# Tuning a minibinder against very short patch repair endonuclease

The target was very short patch repair endonuclease from Pseudomonadota: MADIVNSAKRSKMMSGIRRENTGPEWQVRRYLHAQGFRYSLHRRDLPGRPDITLSGYRSVVFVHGCFWHAHRACKYAKLPGTRADFWREKLEGNRARDERHVQQLLEGGWRVAVVWECALKGAAASTLAELSGFLRSGHVYAEFAMNHLPKIE

The starting design was a 64-residue minibinder: QSPLYIYFSPAGLRRAERRLRRLERALRRPPPDDREERRYLRRYIRFYKRIVRILRRRLRRERQ

A model of the two together, with the target as the first chain:
Amino acid sequence: MADIVNSAKRSKMMSGIRRENTGPEWQVRRYLHAQGFRYSLHRRDLPGRPDITLSGYRSVVFVHGCFWHAHRACKYAKLPGTRADFWREKLEGNRARDERHVQQLLEGGWRVAVVWECALKGAAASTLAELSGFLRSGHVYAEFAMNHLPKIE
Amino acid sequence: QSPLYIYFSPAGLRRAERRLRRLERALRRPPPDDREERRYLRRYIRFYKRIVRILRRRLRRERQ
Repeated sequence: MADIVNSAKRSKMMSGIRRENTGPEWQVRRYLHAQGFRYSLHRRDLPGRPDITLSGYRSVVFVHGCFWHAHRACKYAKLPGTRADFWREKLEGNRARDERHVQQLLEGGWRVAVVWECALKGAAASTLAELSGFLRSGHVYAEFAMNHLPKIE
Repeated sequence: QSPLYIYFSPAGLRRAERRLRRLERALRRPPPDDREERRYLRRYIRFYKRIVRILRRRLRRERQ
């Protein structure tokens, strides 16, 4: 009975915290801890239950998976080949909710950083250093990505 | 990498508003041919505009 968990299910159970401790999220947490930041995780009393909350800096950090949060023009956010319109609508709903949470946090006097998975995969060291710089700065919003937005200027 | 920063000050918000205007011009001159790119840019402009408005209101409250 206690040993009904097969290898795959046992691995999932043994890493059952993985949903809340994803590789990208863990990478950010480890860095911030090593830099001496104090924080709490997944505060339920804040809009969007930010992955990381640094109350001493009045700041929250979201670590977004590029697929699930519909990161535009990102190779990690390619829609499934079948039912692309269905998936696009579903993931755009997630994105709208993410945007609402950021707005609510900013209205509440918080500073918000969004760290996209692609920034951590493509430029982890510089992304984390710049995140630390954001936390110690007077900036109120920052977004870190291997972004493909049209260049402005 | 293209980080987006907004600094919480009158000058910082003026810079964000200039960036917003440049994004709006990019949508009109001539807009991207890709429909998904156009949709994304419009959504991003809407989001960016809303957070700038929130921050400007916040700045006024905190300085009164």

The site combined a target helix bearing R95, E99, Q103, L106 and E107 with a strand running from V140 to F144, flanked by the R72 loop and the C-terminal tail. The binder laid its own strand, L4 to Y7, alongside the target's, and rested its second helix against the target helix. All the structures and outcomes here came from computational prediction, and none was measured at the bench.

## Trial 1: R43S

The binder was altered by R43S, and its predicted grip on the target tightened. R43, on the second helix, had formed a salt bridge with target E99 but also pressed against the positively charged R95. Serine gave up both and hydrogen-bonded to target R72, while binder R39 gained a salt bridge with E92. Relief of charge repulsion probably outweighed the lost ion pair. This variant became the current lead.

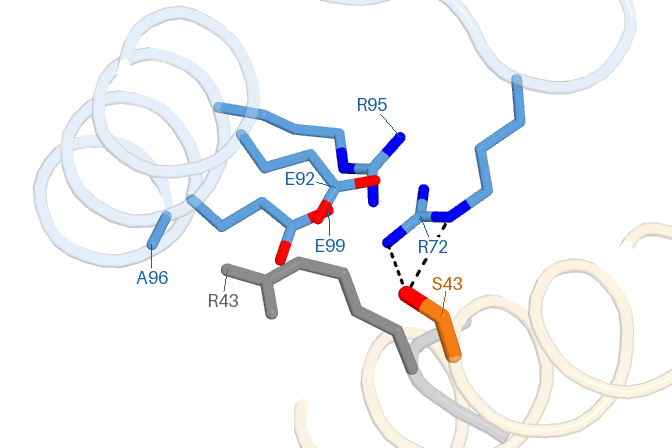
R43S near target R72, R95 and E99, with the old side chain in gray, the new one in orange and target residues in blue. Throughout, dashed lines are the polar contacts of just the one model drawn; the discussion ignores those that don't recur across predictions.

## Trial 2: P3N and Y40E

According to the model, P3N with Y40E likely enhanced binding. In the binder's N-terminal loop, proline had packed on target A123 and M146; asparagine hydrogen-bonded to E130 and the A145 backbone and lay against F144. Binder Q1 and S2 gained hydrogen bonds too.

On the second helix, Y40 had touched target R72, A73, L149 and I152. Glutamate traded that packing for a backbone hydrogen bond to R72 and a salt bridge with R95, though it sat near the acidic E92. Neither mutation was tried alone, so the credit could not be divided. Both were carried forward in the current lead.

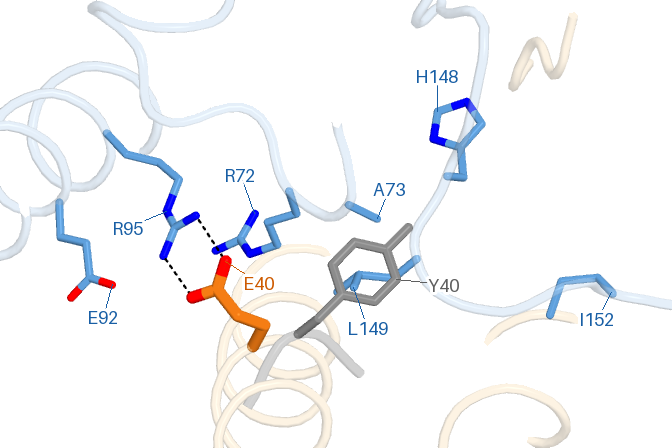
Y40E among target R72, E92, R95 and L149.

## Trial 3: Y5F

The Y5F variant showed essentially unchanged predicted binding. Removing the hydroxyl from this strand residue cost a hydrogen bond to target E130, but the ring still packed on H139, A142 and F144. That bond appeared dispensable. The current lead kept its tyrosine.

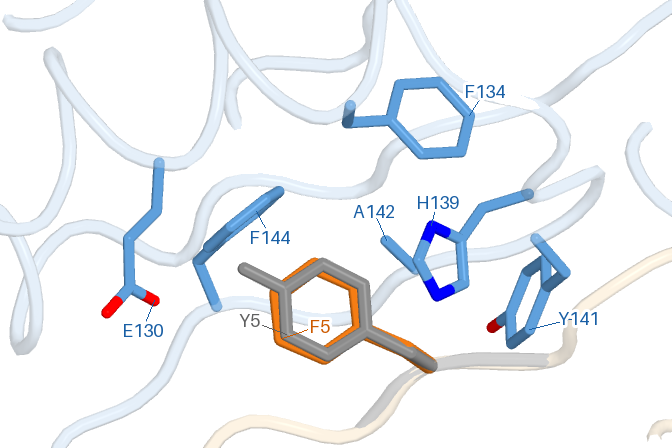
Y5F beside target E130, H139, A142 and F144.

## Trial 4: F8L

The F8L variant's affinity was estimated to be far lower than that of the current lead. F8, just beyond the binder's strand, had packed on target V140 and made a backbone hydrogen bond with G138. Leucine still reached V140, but the bond disappeared, as did binder I6's packing on V140. Since leucine has the same backbone groups, the ring may have helped hold this end of the strand in place. The mutation was dropped.

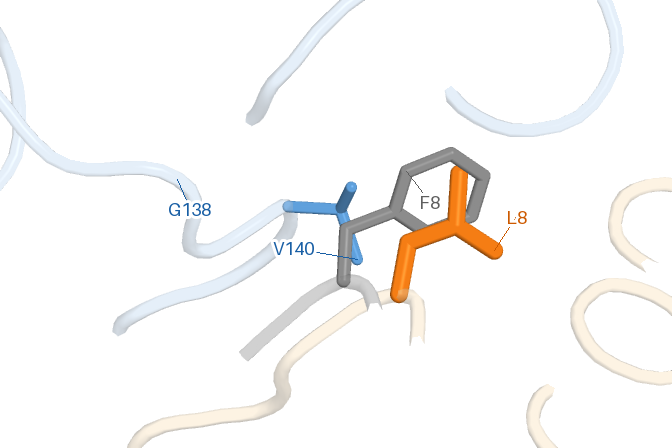
F8L next to target G138 and V140.

## Trial 5: Y7E

Introducing Y7E greatly loosened the binder's modelled hold. The tyrosine, at the end of the strand, had lain against target G138 and H139, whereas glutamate only grazed H139 and V140. Binder F8 again lost its backbone bond to G138. A flexible, charged side chain was probably a poor substitute for a broad ring here, and Y7 stayed.

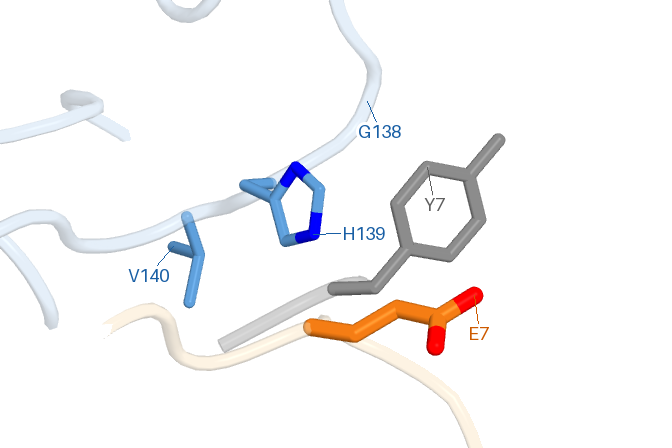
Y7E beside target G138, H139 and V140.

## Trial 6: R50E

The prediction was that R50E likely had no real effect on binding. Both side chains packed on target Q103 from the second helix. That partner is uncharged, which may explain why reversing the charge mattered so little. The current lead was unchanged.

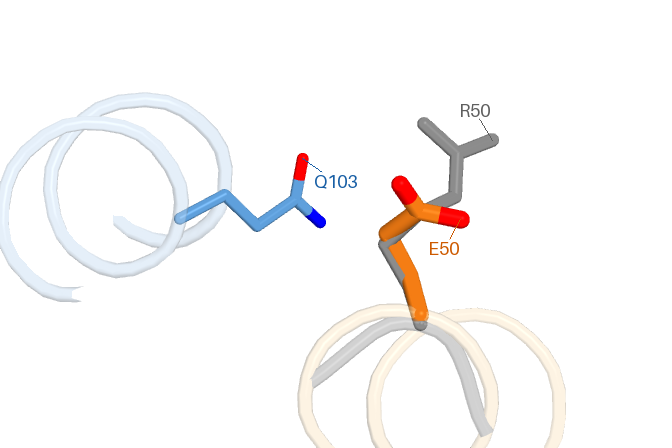
R50E opposite target Q103.

## Trial 7: F8L and R58Q

The variant combining F8L and R58Q showed sharply reduced binding in the model. L8 once more touched target V140 without the bond to G138. R58, late in the second helix, had hydrogen-bonded to the backbone of target L106 and W110 and packed on G109; the shorter glutamine kept only the bond to L106. F8L alone had already caused a large drop, so the cost of R58Q remained uncertain. Neither was kept.

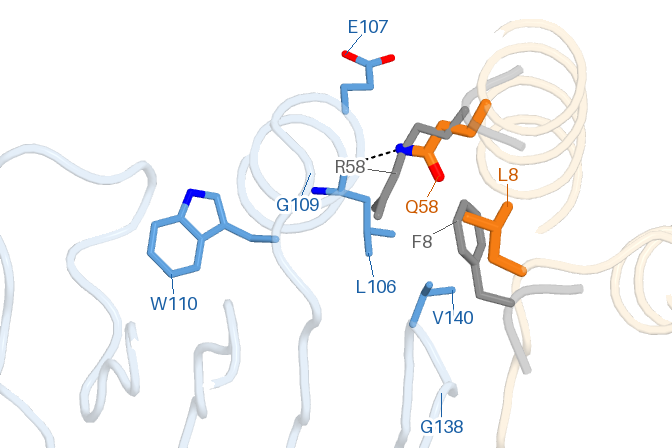
R58Q and F8L with target L106, G109, W110, G138 and V140.

## Trial 8: R35E

With R35E, affinity was estimated to be close to that of the current lead. Neither residue at this second-helix position made lasting contact with the target, so the charge reversal presumably had little to act on. It was not adopted.

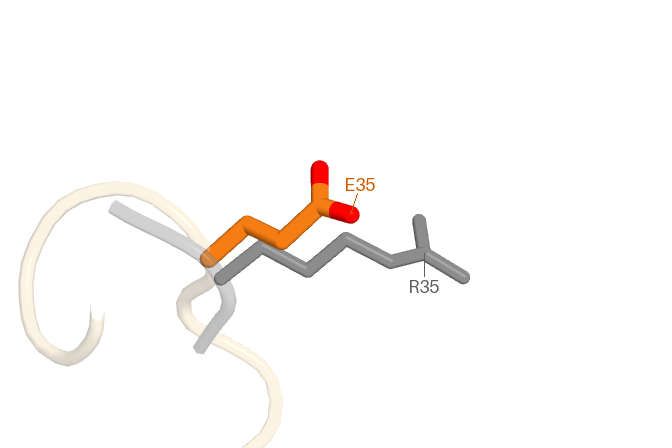
R35E, with no target residue near enough to be drawn.

## Trial 9: Y44K

Y44K left the binder with a much weaker predicted grip. The tyrosine, on the second helix, had packed on target R72 and L149. Lysine found a salt bridge with E143 but lay near the like-charged R95. The whole binder shifted, and its Q1 and S2 lost their hydrogen bonds to target S126, T127 and A145. The new ion pair and fresh N-terminal contacts apparently could not repay the lost packing and added repulsion. Y44 was retained.

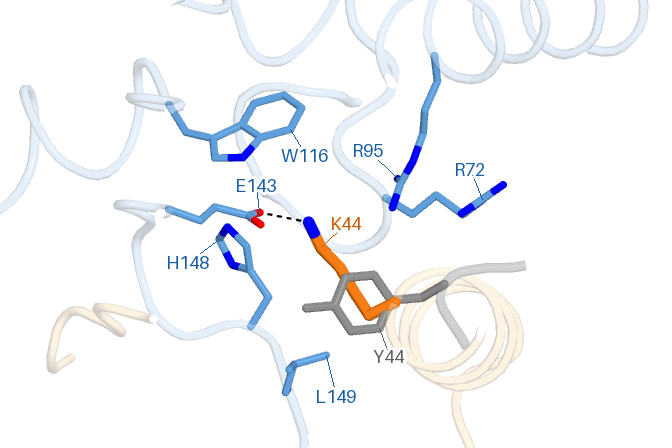
Y44K among target R72, R95, E143 and L149.

## Trial 10: E37Y

By the model's account, E37Y likely made little difference to binding. The glutamate, on the second helix, had no stable partner on the target, while tyrosine reached L149 in the tail. This extra contact at the rim brought no evident benefit, and the current lead stood.

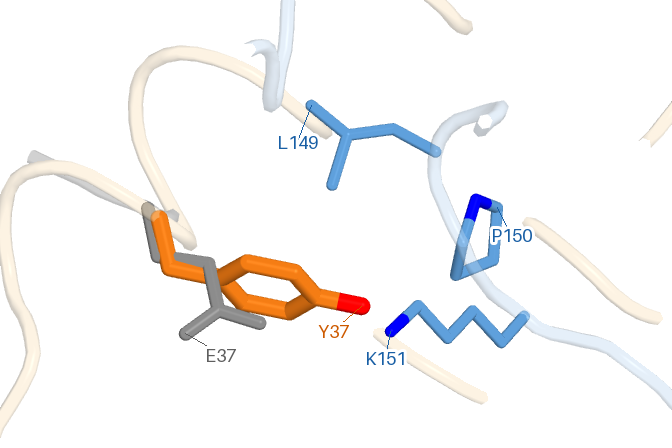
E37Y near target L149, P150 and K151.

## Trial 11: I6L and S43D

The variant carrying I6L and S43D showed reduced predicted binding. L6 preserved the strand's backbone bonds to target V140 and Y141 but no longer packed on V140. Isoleucine's branch near the backbone generally suits strands better. D43 replaced serine's hydrogen bond with salt bridges to target R72 and R95, yet approached the acidic E99. Either mutation could have been responsible, and both were discarded.

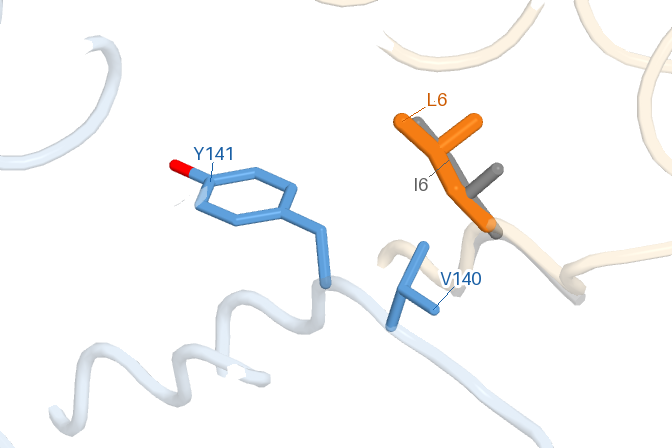
I6L against target V140 and Y141.

## Trial 12: Y5K

The Y5K variant's estimated affinity was about level with the current lead's. Lysine turned the hydrogen bond to target E130 into a salt bridge and still packed on H139 and A142, though not on F144. Together with Y5F, this suggested that the position needed neither the hydroxyl nor a ring, perhaps because all these side chains covered H139 and A142. Y5 remained.

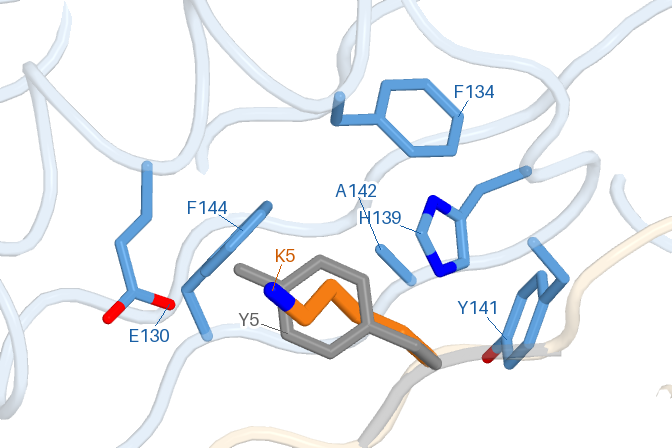
Y5K with target E130, H139, A142 and F144.

## Trial 13: R58F

When the binder was altered by R58F, its computed hold loosened greatly. Arginine's bonds to the backbone of target L106 and W110 vanished along with its packing on G109, and phenylalanine settled on nothing. Binder F8 also lost its bond to G138. The exposed backbone at the end of the target helix probably called for a hydrogen-bond donor, which a phenyl ring cannot supply. The mutation was set aside.

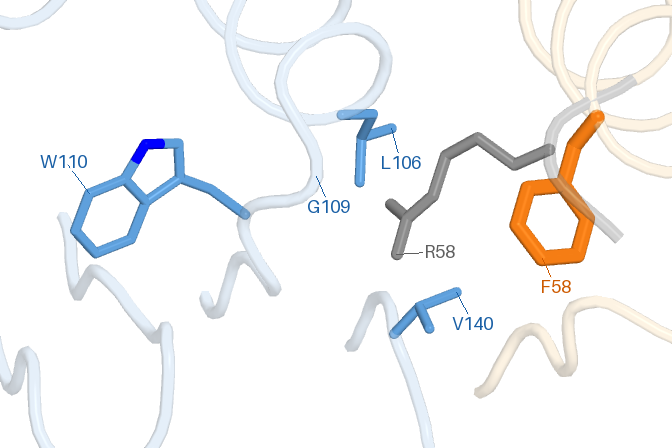
R58F near target L106, G109 and W110.

## Trial 14: S2N and Y5F

The model indicated that S2N with Y5F likely left binding as it was. In the N-terminal loop, N2 kept serine's backbone bond to target A145 and its packing on H148, gained a bond to the H148 backbone and lost touch with N147. F5 again packed without bonding to E130. The exchanges seemed roughly even, and neither was carried forward.

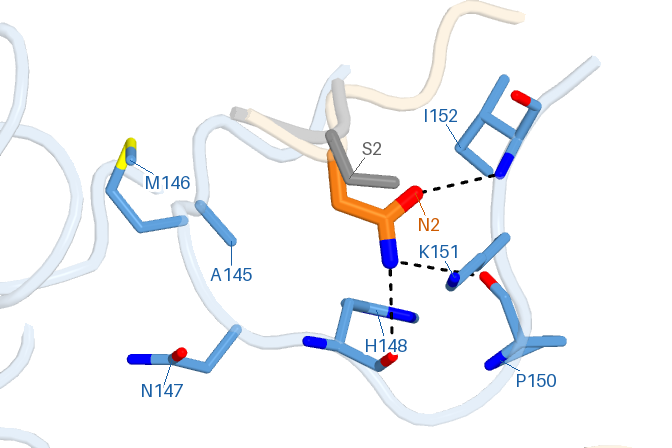
S2N alongside target A145, N147 and H148.

## Trial 15: S2N and R22K

The S2N and R22K variant showed about the same modelled binding as the current lead. N2 now made backbone bonds to target M146 and H148 as well as A145. On the first helix, R22 had made no persistent contact, whereas lysine touched target I152 and E153. Chain ends are often mobile, which might explain why these additions counted for little. Neither mutation was taken up.

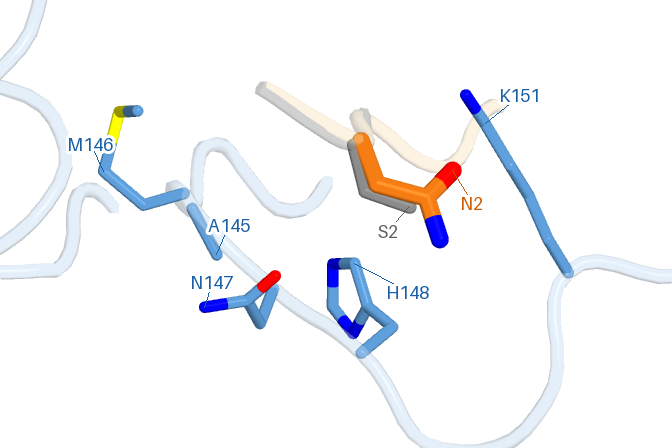
S2N with target A145, M146 and H148.

## Trial 16: R22I

For R22I, the estimate of affinity stayed near that of the current lead. Isoleucine, like arginine, did not engage the target consistently. Along with the lysine variant, this suggested that position 22 contributed little to the interface. R22 was left in place.

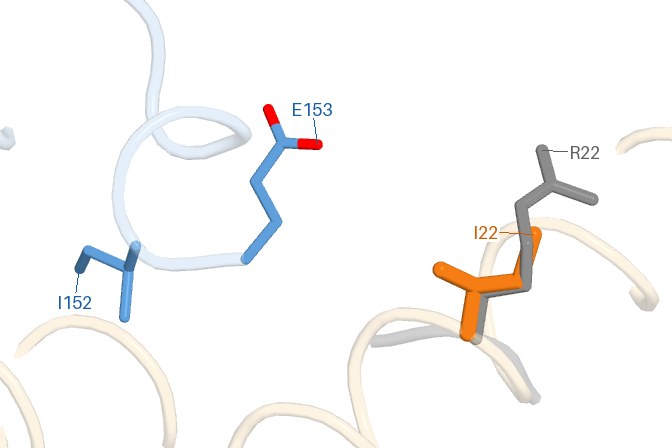
R22I near target I152 and E153.

## Trial 17: I54K

The I54K mutation slackened the predicted grip severely. I54, on the second helix, had packed against target Q103, L106 and E107. The model could not place the variant reliably, so lysine's contacts were unknown. One might have expected it to pair with E107, but losing a compact hydrophobic group against L106 plausibly mattered more. It was not kept.

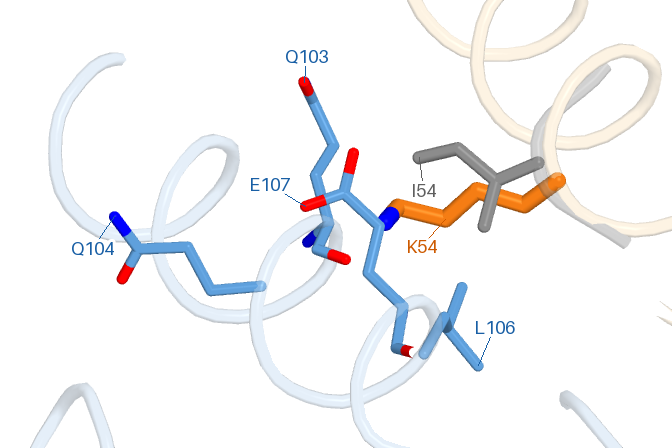
I54K, with the variant laid onto the earlier design's pose, beside target Q103, L106 and E107.

## The best design

The best design came from trial 2 and carried P3N, Y40E and R43S. Its predicted binding was far better than the starting design's, and its interface was modelled with confidence.

Its sequence was: QSNLYIYFSPAGLRRAERRLRRLERALRRPPPDDREERRELRSYIRFYKRIVRILRRRLRRERQ

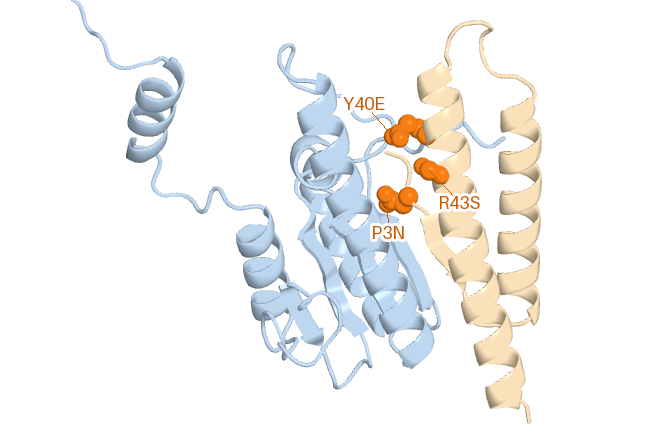
The final complex, with the target in pale blue, the binder in pale orange and the side chains that differ from the start as orange spheres.

## What this target wants from a binder

The predictions favored a strand paired with target V140 to E143 and finished by aromatic residues at binder positions 7 and 8, against G138, H139 and V140. Glutamate at 7 and leucine at 8 were both costly. Isoleucine was the safer choice at 6, although its replacement was never tested alone.

On the second helix, they favored an aromatic residue at 44 against target R72 and L149, a hydrophobic one at 54 against L106, and arginine at 58 to bond with the target backbone. Binder F47, I51 and L55 completed the hydrophobic face but were never varied.

Near target R95, the predictions argued against positive charge at binder positions 43 and 44. Small, neutral serine suited 43, which lay between opposing target charges. Glutamate at 40 and asparagine at 3 were favored as a pair. Positions 2, 5, 22, 35, 37 and 50 tolerated the substitutions tried, and extra contacts with the target's tail did not by themselves raise predicted affinity.